# Side-chain edits in an antibody Fv modelled against a mycobacterial YCII-related protein

A helical phenylalanine, with leucines and acidic residues nearby, marked the site studied on the YCII-related domain-containing protein from Mycobacterium. The binder was an antibody Fv. All structures and binding changes described here were predicted by computation, and none was observed experimentally.

Target sequence: MSTSAHQSALGVGHEVLYFVFSELAGQEPDAIFARLDDHLKFLSQLSSDGILVMGGPLETAEGANSGNGIYVVRAESLAAAEQIVARDPLHQSGIRIPRVNRWNRKKDWSTLPGPGERPWSS

Starting Fv: VH: QVQLLESGGKLVKPGGSLRLSCAASGFFFDFFAMIWIRQAPGKGLEWISYISDDGSEKIYADSLMGRFTISRDNAKNSLYLQMNSLRTEDTAVYYCARVVEMGYSKDTRLYLINHWGQGTLVTVSS VL: DIVMTQSPLSLPVTPGEPASISCRSSQSLLNDKGKNLLEWYLQKPGQSPQLLIYLNKPANSGVPDRFSGSGSGTDFTLKISRVEAEDAGVYYCMQSLQLPLTFGGGTKVEIK

A model of the two together, with the target as the first chain:
Amino acid sequence: MSTSAHQSALGVGHEVLYFVFSELAGQEPDAIFARLDDHLKFLSQLSSDGILVMGGPLETAEGANSGNGIYVVRAESLAAAEQIVARDPLHQSGIRIPRVNRWNRKKDWSTLPGPGERPWSS
Amino acid sequence: QVQLLESGGKLVKPGGSLRLSCAASGFFFDFFAMIWIRQAPGKGLEWISYISDDGSEKIYADSLMGRFTISRDNAKNSLYLQMNSLRTEDTAVYYCARVVEMGYSKDTRLYLINHWGQGTLVTVSS
Amino acid sequence: DIVMTQSPLSLPVTPGEPASISCRSSQSLLNDKGKNLLEWYLQKPGQSPQLLIYLNKPANSGVPDRFSGSGSGTDFTLKISRVEAEDAGVYYCMQSLQLPLTFGGGTKVEIK
């Protein structure tokens, strides 16, 4: 018999997303200029389609532009996320290489259950 | 397509004030630093002000002597230049421009001015 | 401030002939990573400036292959191998090493 009610409760308050670490393939940071506007158009389209959740460029510890970036997408599976991410012009050109991971995001960190809380309310 | 459109340039008298606007479209405005550059009639290009992507860093050419203020409203995709105590030598076409910064260290950066607006003419004359 | 000096100020060119524009900076534009932080801009008549060359390479695929940048340190050259009518305008070098960003005085290329 399925324990779907218990599995659903374990997933409550979480969201499955896909974290993308998009890193230069050994080039200098200025290499991204060749595809930057195409890359941003790609991300804009993902945002319009409800796929892109967040993202932005990374800096080095010295505060310099690293040429690397991160972004987070919605997808049905890791394989689906990898297919979406493969369309990124910076990945297609070989300027950047992505790492894509399933990320089980906890949605609310602001409230802890109190001691002795009951599952029902008056 | 990346577009930058300046407005607000007009004829003003010396000592007057004027606010220029720059409307951005076709790109994520809050990802980019922005600059103002001016060009007096028949003359070369002069950088006058810089503002970082989040507005936290503002830098001015010393020649402005504190008379101009750069600002941005990222929610409205807009860049502004408040010009006070205008002088005849401020007569110029004013361009807003998008900057791509490629840092090699905190103190050494490449500034690529890869999109320019069409410019707006400010004339300061009696 | 880094002073940028261009020569010549005016350059009349017959179509199909080469053109060469010199830019000299008051100090080295080489950064700690070996990059020459100099850029070239073209302002065609009645238009805004446009980026042509950065780090001695074309800014994008739309820049014709007849344009090339060269030089290092304090001395830089923009070359046009065969000038066309559409190349008319004022060419500016700009140093990108430090603020204030400073431009050369411009070289007006005229088609004759």
């Amino acid at each position: 018999m399925s324990t779907s009610a218990h599995q659903s409760a374990l997933g409550v308050g979480h969201e499955v997303l896909y974290f993308v670490f998009s890193e230069l393939a050994g080039q200098e940071p200025d290499a991204i200029f060749a595809r930057l506007d195409d890359h941003l158009k790609f991300l804009s389209q993902l945002s319009s389609d409800g796929i892109l959740v967040m993202g932005g460029p990374l800096e080095t510890a010295e505060g310099a532009n690293s040429g690397n970036g991160i972004y987070v997408v919605r997808a049905e599976s890791l394989a689906a996320a990898e297919q979406i991410v493969a369309r990124d012009p910076l990945h297609q050109s070989g300027i950047r290489i992505p790492r894509v991971n399933r990320w089980n995001r906890k949605k609310d960190w602001s409230t802890l259950p109190g001691p002795g809380e009951r599952p029902w309310s008056s | 397509q990346v577009q930058l459109l300046e407005s607000g340039g007009k004829l003003v008298k010396p000592g007057g004030s004027l606010r220029l606007s720059c409307a951005a479209s076709g790109f994520f405005f809050d990802f980019f630093a922005m600059i103002w550059i001016r060009q007096a009639p028949g003359k070369g290009l002069e950088w006058i002000s810089y503002i970082s992507d989040d507005g936290s860093e503002k830098i001015y050419a010393d020649s402005l002597m504190g008379r101009f203020t750069i600002s941005r409203d990222n929610a409205k995709n807009s860049l502004y230049l408040q010009m006070n105590s205008l002088r005849t030598e401020d007569t110029a076409v004013y361009y807003c421009a998008r900057v791509v910064e490629m840092g090699y260290s905190k103190d050494t950066r490449l500034y690529l001015i890869n999109h320019w607006g069409q410019g707006t003419l400010v004339t300061v004359s009696s | 401030d880094i002073v940028m000096t261009q020569s010549p100020l005016s350059l009349p060119v017959t179509p199909g002939e080469p053109a060469s524009i010199s830019c000299r900076s008051s100090q080295s534009l080489l950064n700690d990573k070996g990059k020459n932080l100099l850029e070239w801009y073209l302002q065609k008549p009645g238009q805004s400036p446009q980026l042509l060359i950065y780090l001695n390479k074309p800014a994008n695929s739309g820049v014709p292959d007849r344009f090339s940048g060269s030089g290092s340190g304090t001395d830089f050259t923009l070359k046009i191998s065969r000038v066309e009518a559409e190349d008319a305008g004022v060419y500016y070098c700009m140093q990108s090493l430090q603020l204030p960003l400073t431009f050369g005085g411009g070289t007006k290329v005229e088609i004759k």

Binder residues are labelled HC (heavy chain) or LC (light chain) and numbered sequentially along each chain. Unlabelled residues belong to the target. Each trial was compared with the baseline, the best design up to that point.

In the starting model, HC L112, HC N114, LC L51 and LC Y54 surrounded F33, while HC F31, HC F32 and HC V100 covered L36 and L40. Salt bridges joined HC R98 to D37 and LC K57 to D30.

## 1. LC K35→R

LC K35→R, in CDR-L1, was expected to leave affinity about the same. The lysine had rested against E28, and arginine kept that contact while adding a salt bridge to D30. HC V100 also reached F33. A positive charge suits this acidic patch, but the extra pairing brought no evident benefit, and the edit was set aside.

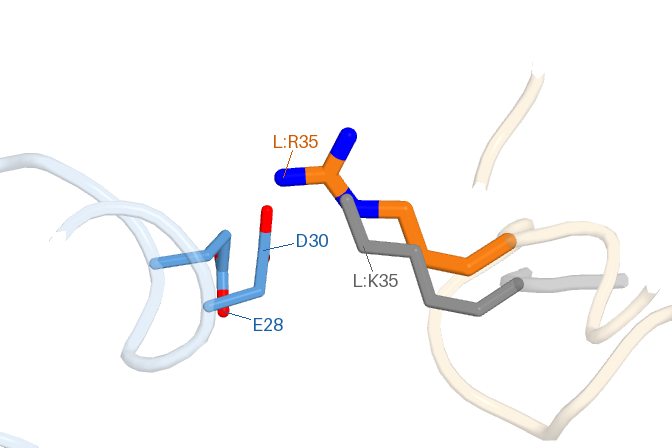
LC K35→R beside E28 and D30, with the old side chain in gray, the new one in orange and target residues in blue. These views use one predicted model apiece and draw its polar contacts as dashes; the text goes by what most predictions agree on, which may be fewer bonds.

## 2. HC V100→F

The CDR-H3 edit HC V100→F was expected to enhance affinity. Valine had touched L36, whereas phenylalanine spanned both I32 and L36. The larger ring probably buried more of this nonpolar helical surface. The variant became the baseline.

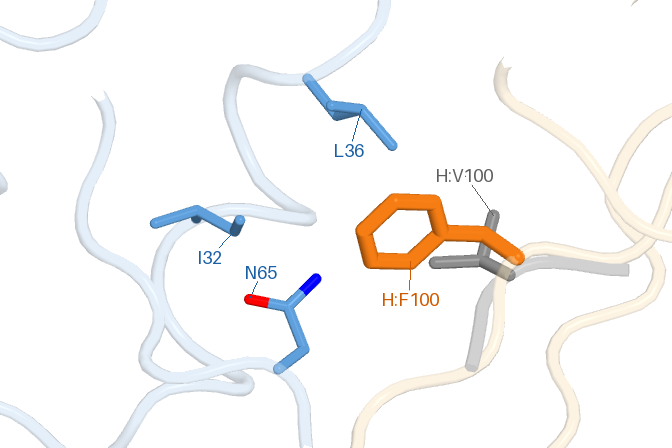
HC V100→F with target residues I32, L36 and N65.

## 3. HC L112→A / LC Y54→E

HC L112→A / LC Y54→E was expected to hurt binding severely, and no reliable complex could be modelled. Both original residues, one in CDR-H3 and one in the framework, had lain against F33. Alanine offers the ring little surface, and glutamate would bring negative charge near D30. Either could explain the loss, and the pair was discarded.

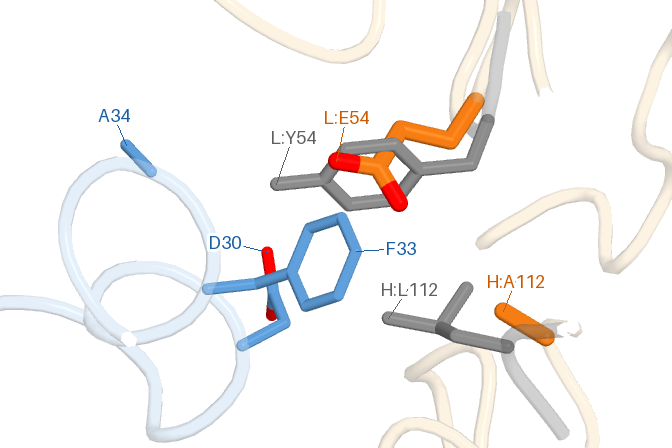
HC L112→A / LC Y54→E overlaid on the baseline pose, with D30, F33 and A34.

## 4. HC S56→R

No appreciable change in affinity was expected from HC S56→R. Neither residue at this CDR-H2 position made a lasting contact with the target, so the added charge apparently had no partner. Serine was retained.

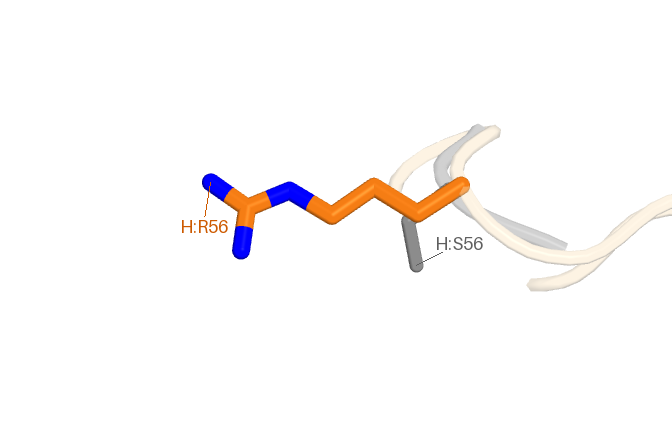
HC S56→R, with no target residue near enough to draw.

## 5. HC F31→K / HC F100→L

For HC F31→K / HC F100→L, a large reduction in affinity was expected, and the binding pose could not be predicted with confidence. HC F31, in CDR-H1, had covered L40 and P57, and HC F100 had covered I32 and L36. Lysine is a poor match for such nonpolar surface, and leucine is less broad than a ring. Their separate effects were unresolved, and neither was kept.

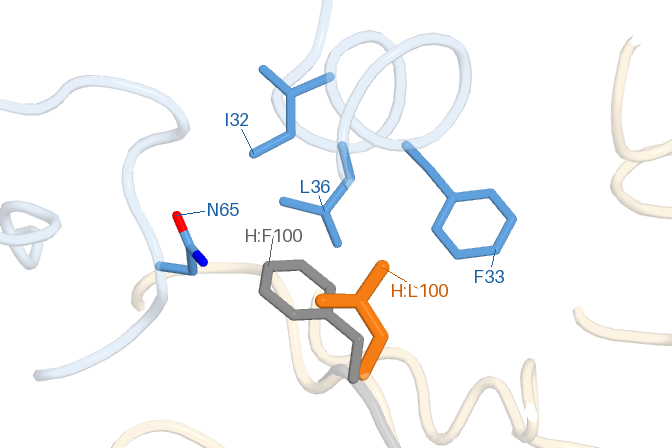
HC F100→L overlaid on the baseline pose, with I32, F33, L36 and N65.

## 6. HC F31→Y / HC Y104→L / HC D107→K / LC K35→R

The combination HC F31→Y / HC Y104→L / HC D107→K / LC K35→R was expected to help. HC Y31 preserved the aromatic packing on L40 and P57. In CDR-H3, HC L104 replaced a hydrogen bond to D30 with simple packing, and position 107 stayed clear of the target. LC R35 formed salt bridges with both E28 and D30, while HC M102 exchanged contact with D30 for G67.

The added positive charge may have complemented the acidic site. However, the arginine alone had been neutral in trial 1, and no single edit could be credited. All four were carried forward.

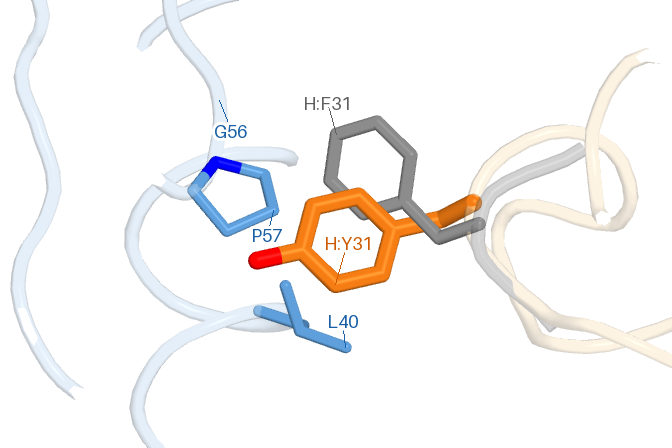
HC F31→Y with target residues L40, G56 and P57.

## 7. HC F28→V / HC G103→S

Affinity was expected to rise with HC F28→V / HC G103→S. In CDR-H1, the phenylalanine had leaned on S44, whereas valine sat against L40. In CDR-H3, serine kept the main-chain hydrogen bond that glycine had made with N65.

The pose shifted, and the HC G26 backbone gained a hydrogen bond to K41. HC M102 left G67 for D30 and F33, HC Y31 lost P57, and HC F100 lost I32. The smaller valine may have let CDR-H1 settle closer to the helix, and serine may have stiffened CDR-H3. Both edits entered the baseline.

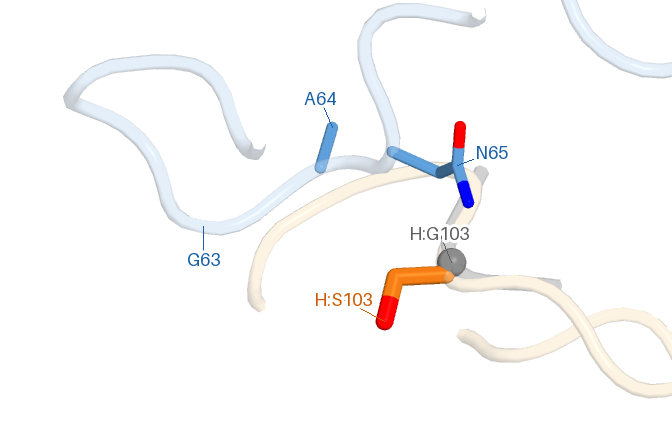
HC G103→S with G63, A64 and N65, the earlier binder overlaid on the new pose.

## 8. HC G26→L / HC Y31→S / HC S105→A / LC R35→Y

HC G26→L / HC Y31→S / HC S105→A / LC R35→Y was expected to reduce affinity. HC L26 kept the backbone bond to K41, and HC A105 only grazed A64, as serine had. HC S31 lost most of the ring's contact with L40, while LC Y35 offered a hydrogen bond to E28 in place of salt bridges to E28 and D30. These last two changes were the likeliest causes, and the baseline stood.

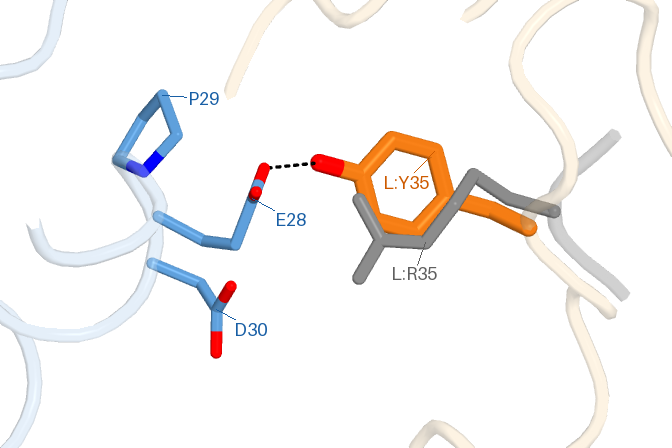
LC R35→Y with target residues E28, P29 and D30.

## 9. HC D30→F / HC A33→T

In CDR-H1, HC D30→F / HC A33→T was expected to enhance affinity. Neither position touched the target consistently, before or after. The one new contact was a main-chain hydrogen bond between HC K106 and E62. Altered loop shape or the removal of a negative charge may have contributed, but the contacts did not establish a cause. The pair was adopted.

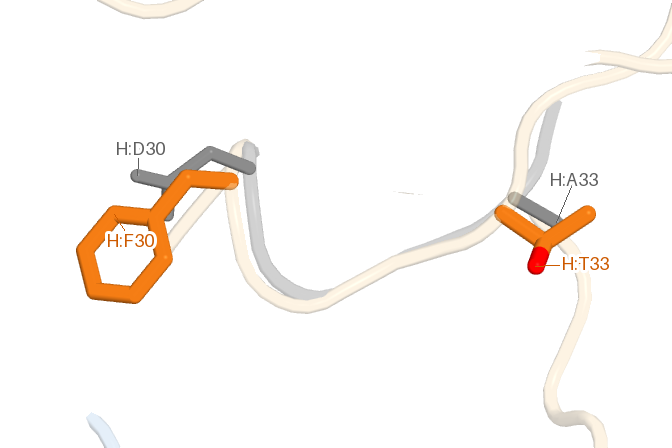
HC D30→F / HC A33→T, with no target residue near enough to draw.

## 10. HC F100→G / HC M102→T

HC F100→G / HC M102→T was expected to hurt greatly. In the baseline, HC F100 covered F33 and L36, and HC M102 lay among P29, D30, I32, F33 and N65. Neither replacement held on to the target. The pose moved, HC Y31 and HC F32 lost L36, and HC S103 lost a hydrogen bond to G63, although HC V28 picked up S44. The two large CDR-H3 side chains therefore appeared to anchor the interface jointly, and both were retained.

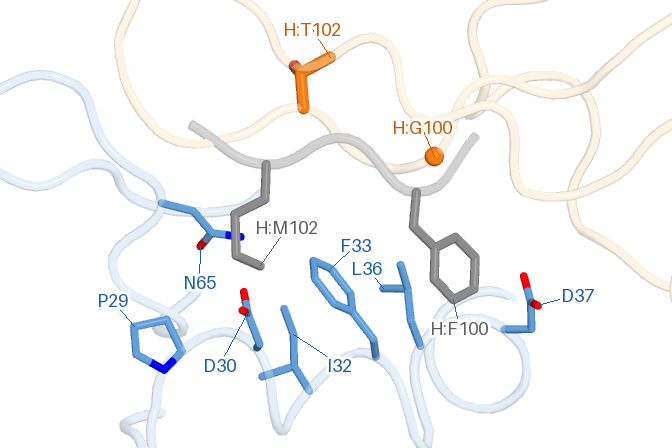
HC F100→G / HC M102→T with P29, D30, I32, F33, L36, D37 and N65.

## 11. HC F100→Y / HC S103→R

HC F100→Y / HC S103→R was expected to make little difference to binding. Tyrosine kept the packing on F33 and L36 and added a hydrogen bond to D37. Arginine lay along G63 and A64 and kept the G63 bond and the main-chain bond to N65, but lost serine's side-chain bond to the N65 backbone. HC K106 also lost its bond to E62. Gains and losses may have cancelled, and the baseline was unchanged.

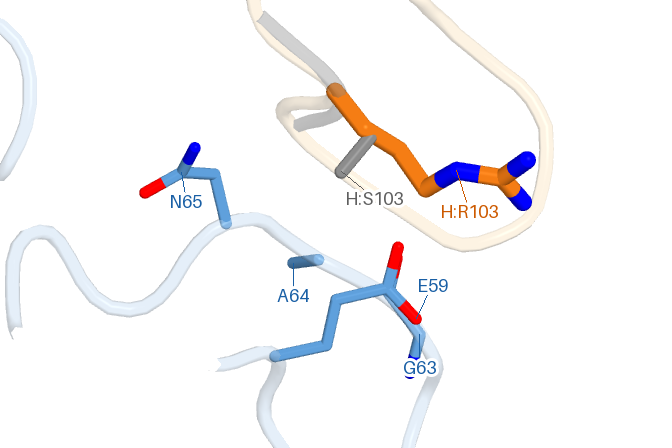
HC S103→R with target residues E59, G63, A64 and N65.

## 12. HC Y31→F / HC R98→N / HC S103→Q / LC K57→N

A steep drop in affinity was expected for HC Y31→F / HC R98→N / HC S103→Q / LC K57→N. The asparagines, in CDR-H3 and CDR-L2, abolished the salt bridges to D37 and D30, respectively. HC F31 kept L40 but lost L36. HC Q103 touched A64 and kept only the main-chain bond to N65, and HC K106 came away from E62.

New contacts from LC Y54 to D30 and F33, and from LC L55 to D30, did not compensate. Leaving two aspartates without these charged partners was a plausible main cause, though it was not tested separately. None of the edits was kept.

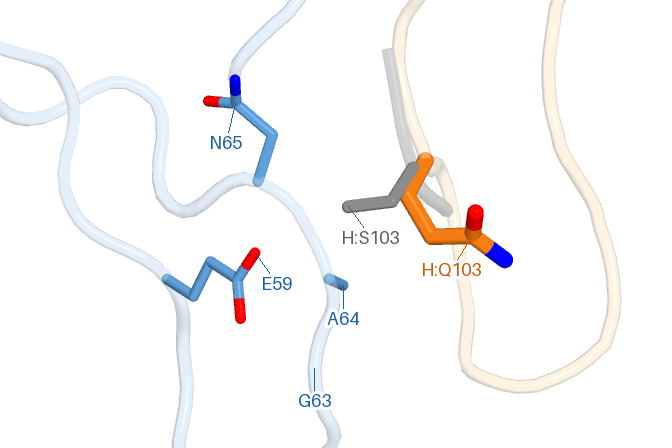
HC S103→Q with target residues E59, G63, A64 and N65.

## 13. HC T108→S

With HC T108→S, affinity was expected to stay essentially level. This CDR-H3 position had no persistent target contact with either residue, so the lost methyl group seemed unimportant. Threonine remained.

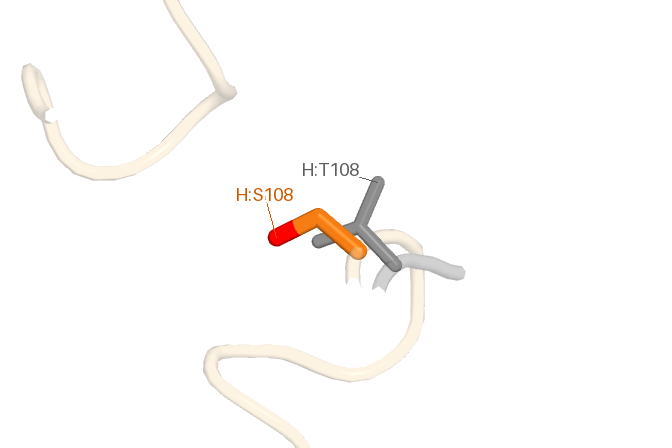
HC T108→S, with no target residue near enough to draw.

## 14. HC S103→K / LC L99→M

HC S103→K / LC L99→M was expected neither to help nor to hurt appreciably. Lysine touched A64, formed a salt bridge with E59 and kept the main-chain bond to N65, but gave up serine's side-chain hydrogen bonds. HC V28 lost K41, and HC K106 lost its bond to E62. LC position 99, in CDR-L3, remained outside the interface. As in trial 1, a new salt bridge brought no net gain, and the edits were dropped.

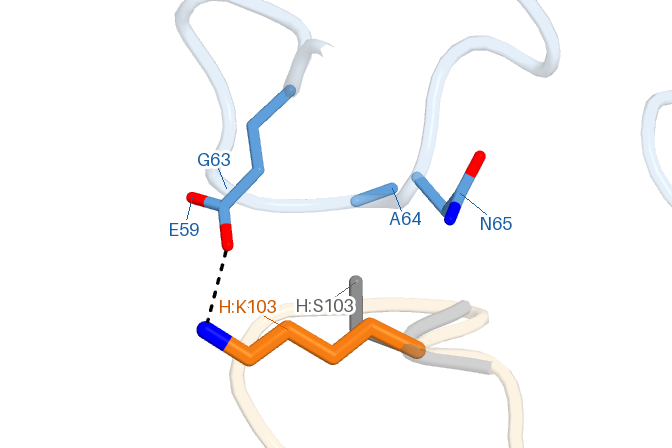
HC S103→K with target residues E59, G63, A64 and N65.

## 15. HC V28→L

The single edit HC V28→L was expected to reduce affinity sharply. Valine had packed against L40 and K41, whereas leucine touched L40 and S44. HC S103 gained contact with A64, but HC G26 lost its bond to K41, HC Y31 lost L36, and HC K106 lost its bond to E62. Leucine, like the original phenylalanine, reached S44 and probably held CDR-H1 away from K41. Valine was retained.

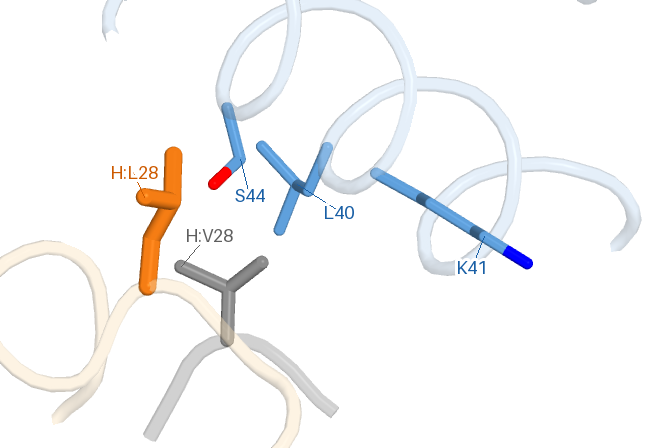
HC V28→L with target residues L40, K41 and S44.

## What the predictions favored

The best design came from trial 9. It had a confidently modelled interface and was expected to bind far better than the starting Fv. It carried HC F28→V / HC D30→F / HC F31→Y / HC A33→T / HC V100→F / HC G103→S / HC Y104→L / HC D107→K / LC K35→R.

Final Fv: VH: QVQLLESGGKLVKPGGSLRLSCAASGFVFFYFTMIWIRQAPGKGLEWISYISDDGSEKIYADSLMGRFTISRDNAKNSLYLQMNSLRTEDTAVYYCARVFEMSLSKKTRLYLINHWGQGTLVTVSS VL: DIVMTQSPLSLPVTPGEPASISCRSSQSLLNDKGRNLLEWYLQKPGQSPQLLIYLNKPANSGVPDRFSGSGSGTDFTLKISRVEAEDAGVYYCMQSLQLPLTFGGGTKVEIK

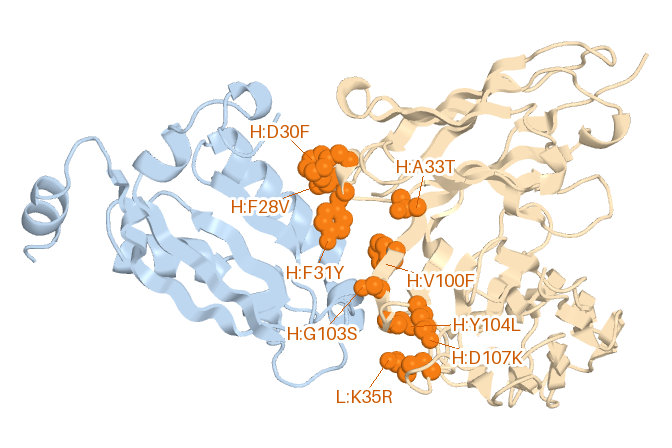
The final complex, with the target in pale blue, the binder in pale orange and side chains that differ from the start as orange spheres.

The predictions favored broad nonpolar coverage of I32, F33, L36 and L40. This came from aromatic rings at HC 31, HC 32 and HC 100, methionine at HC 102 and leucine at HC 112. Single edits gave the clearest evidence, favoring phenylalanine over valine at HC 100 and compact valine over leucine at HC 28.

Around that core, the favored designs paired HC R98 with D37, LC K57 with D30, and LC R35 with E28 and D30, while LC Y54 hydrogen-bonded to D30. HC S103 and HC K106 bonded to the backbone of the E62–N65 loop, where a long basic residue at HC 103 offered no evident advantage over serine.

The predictions argued against combinations that shrank the core side chains, put charge in their place or removed the basic partners of the target's acids, and against extra length at HC 28.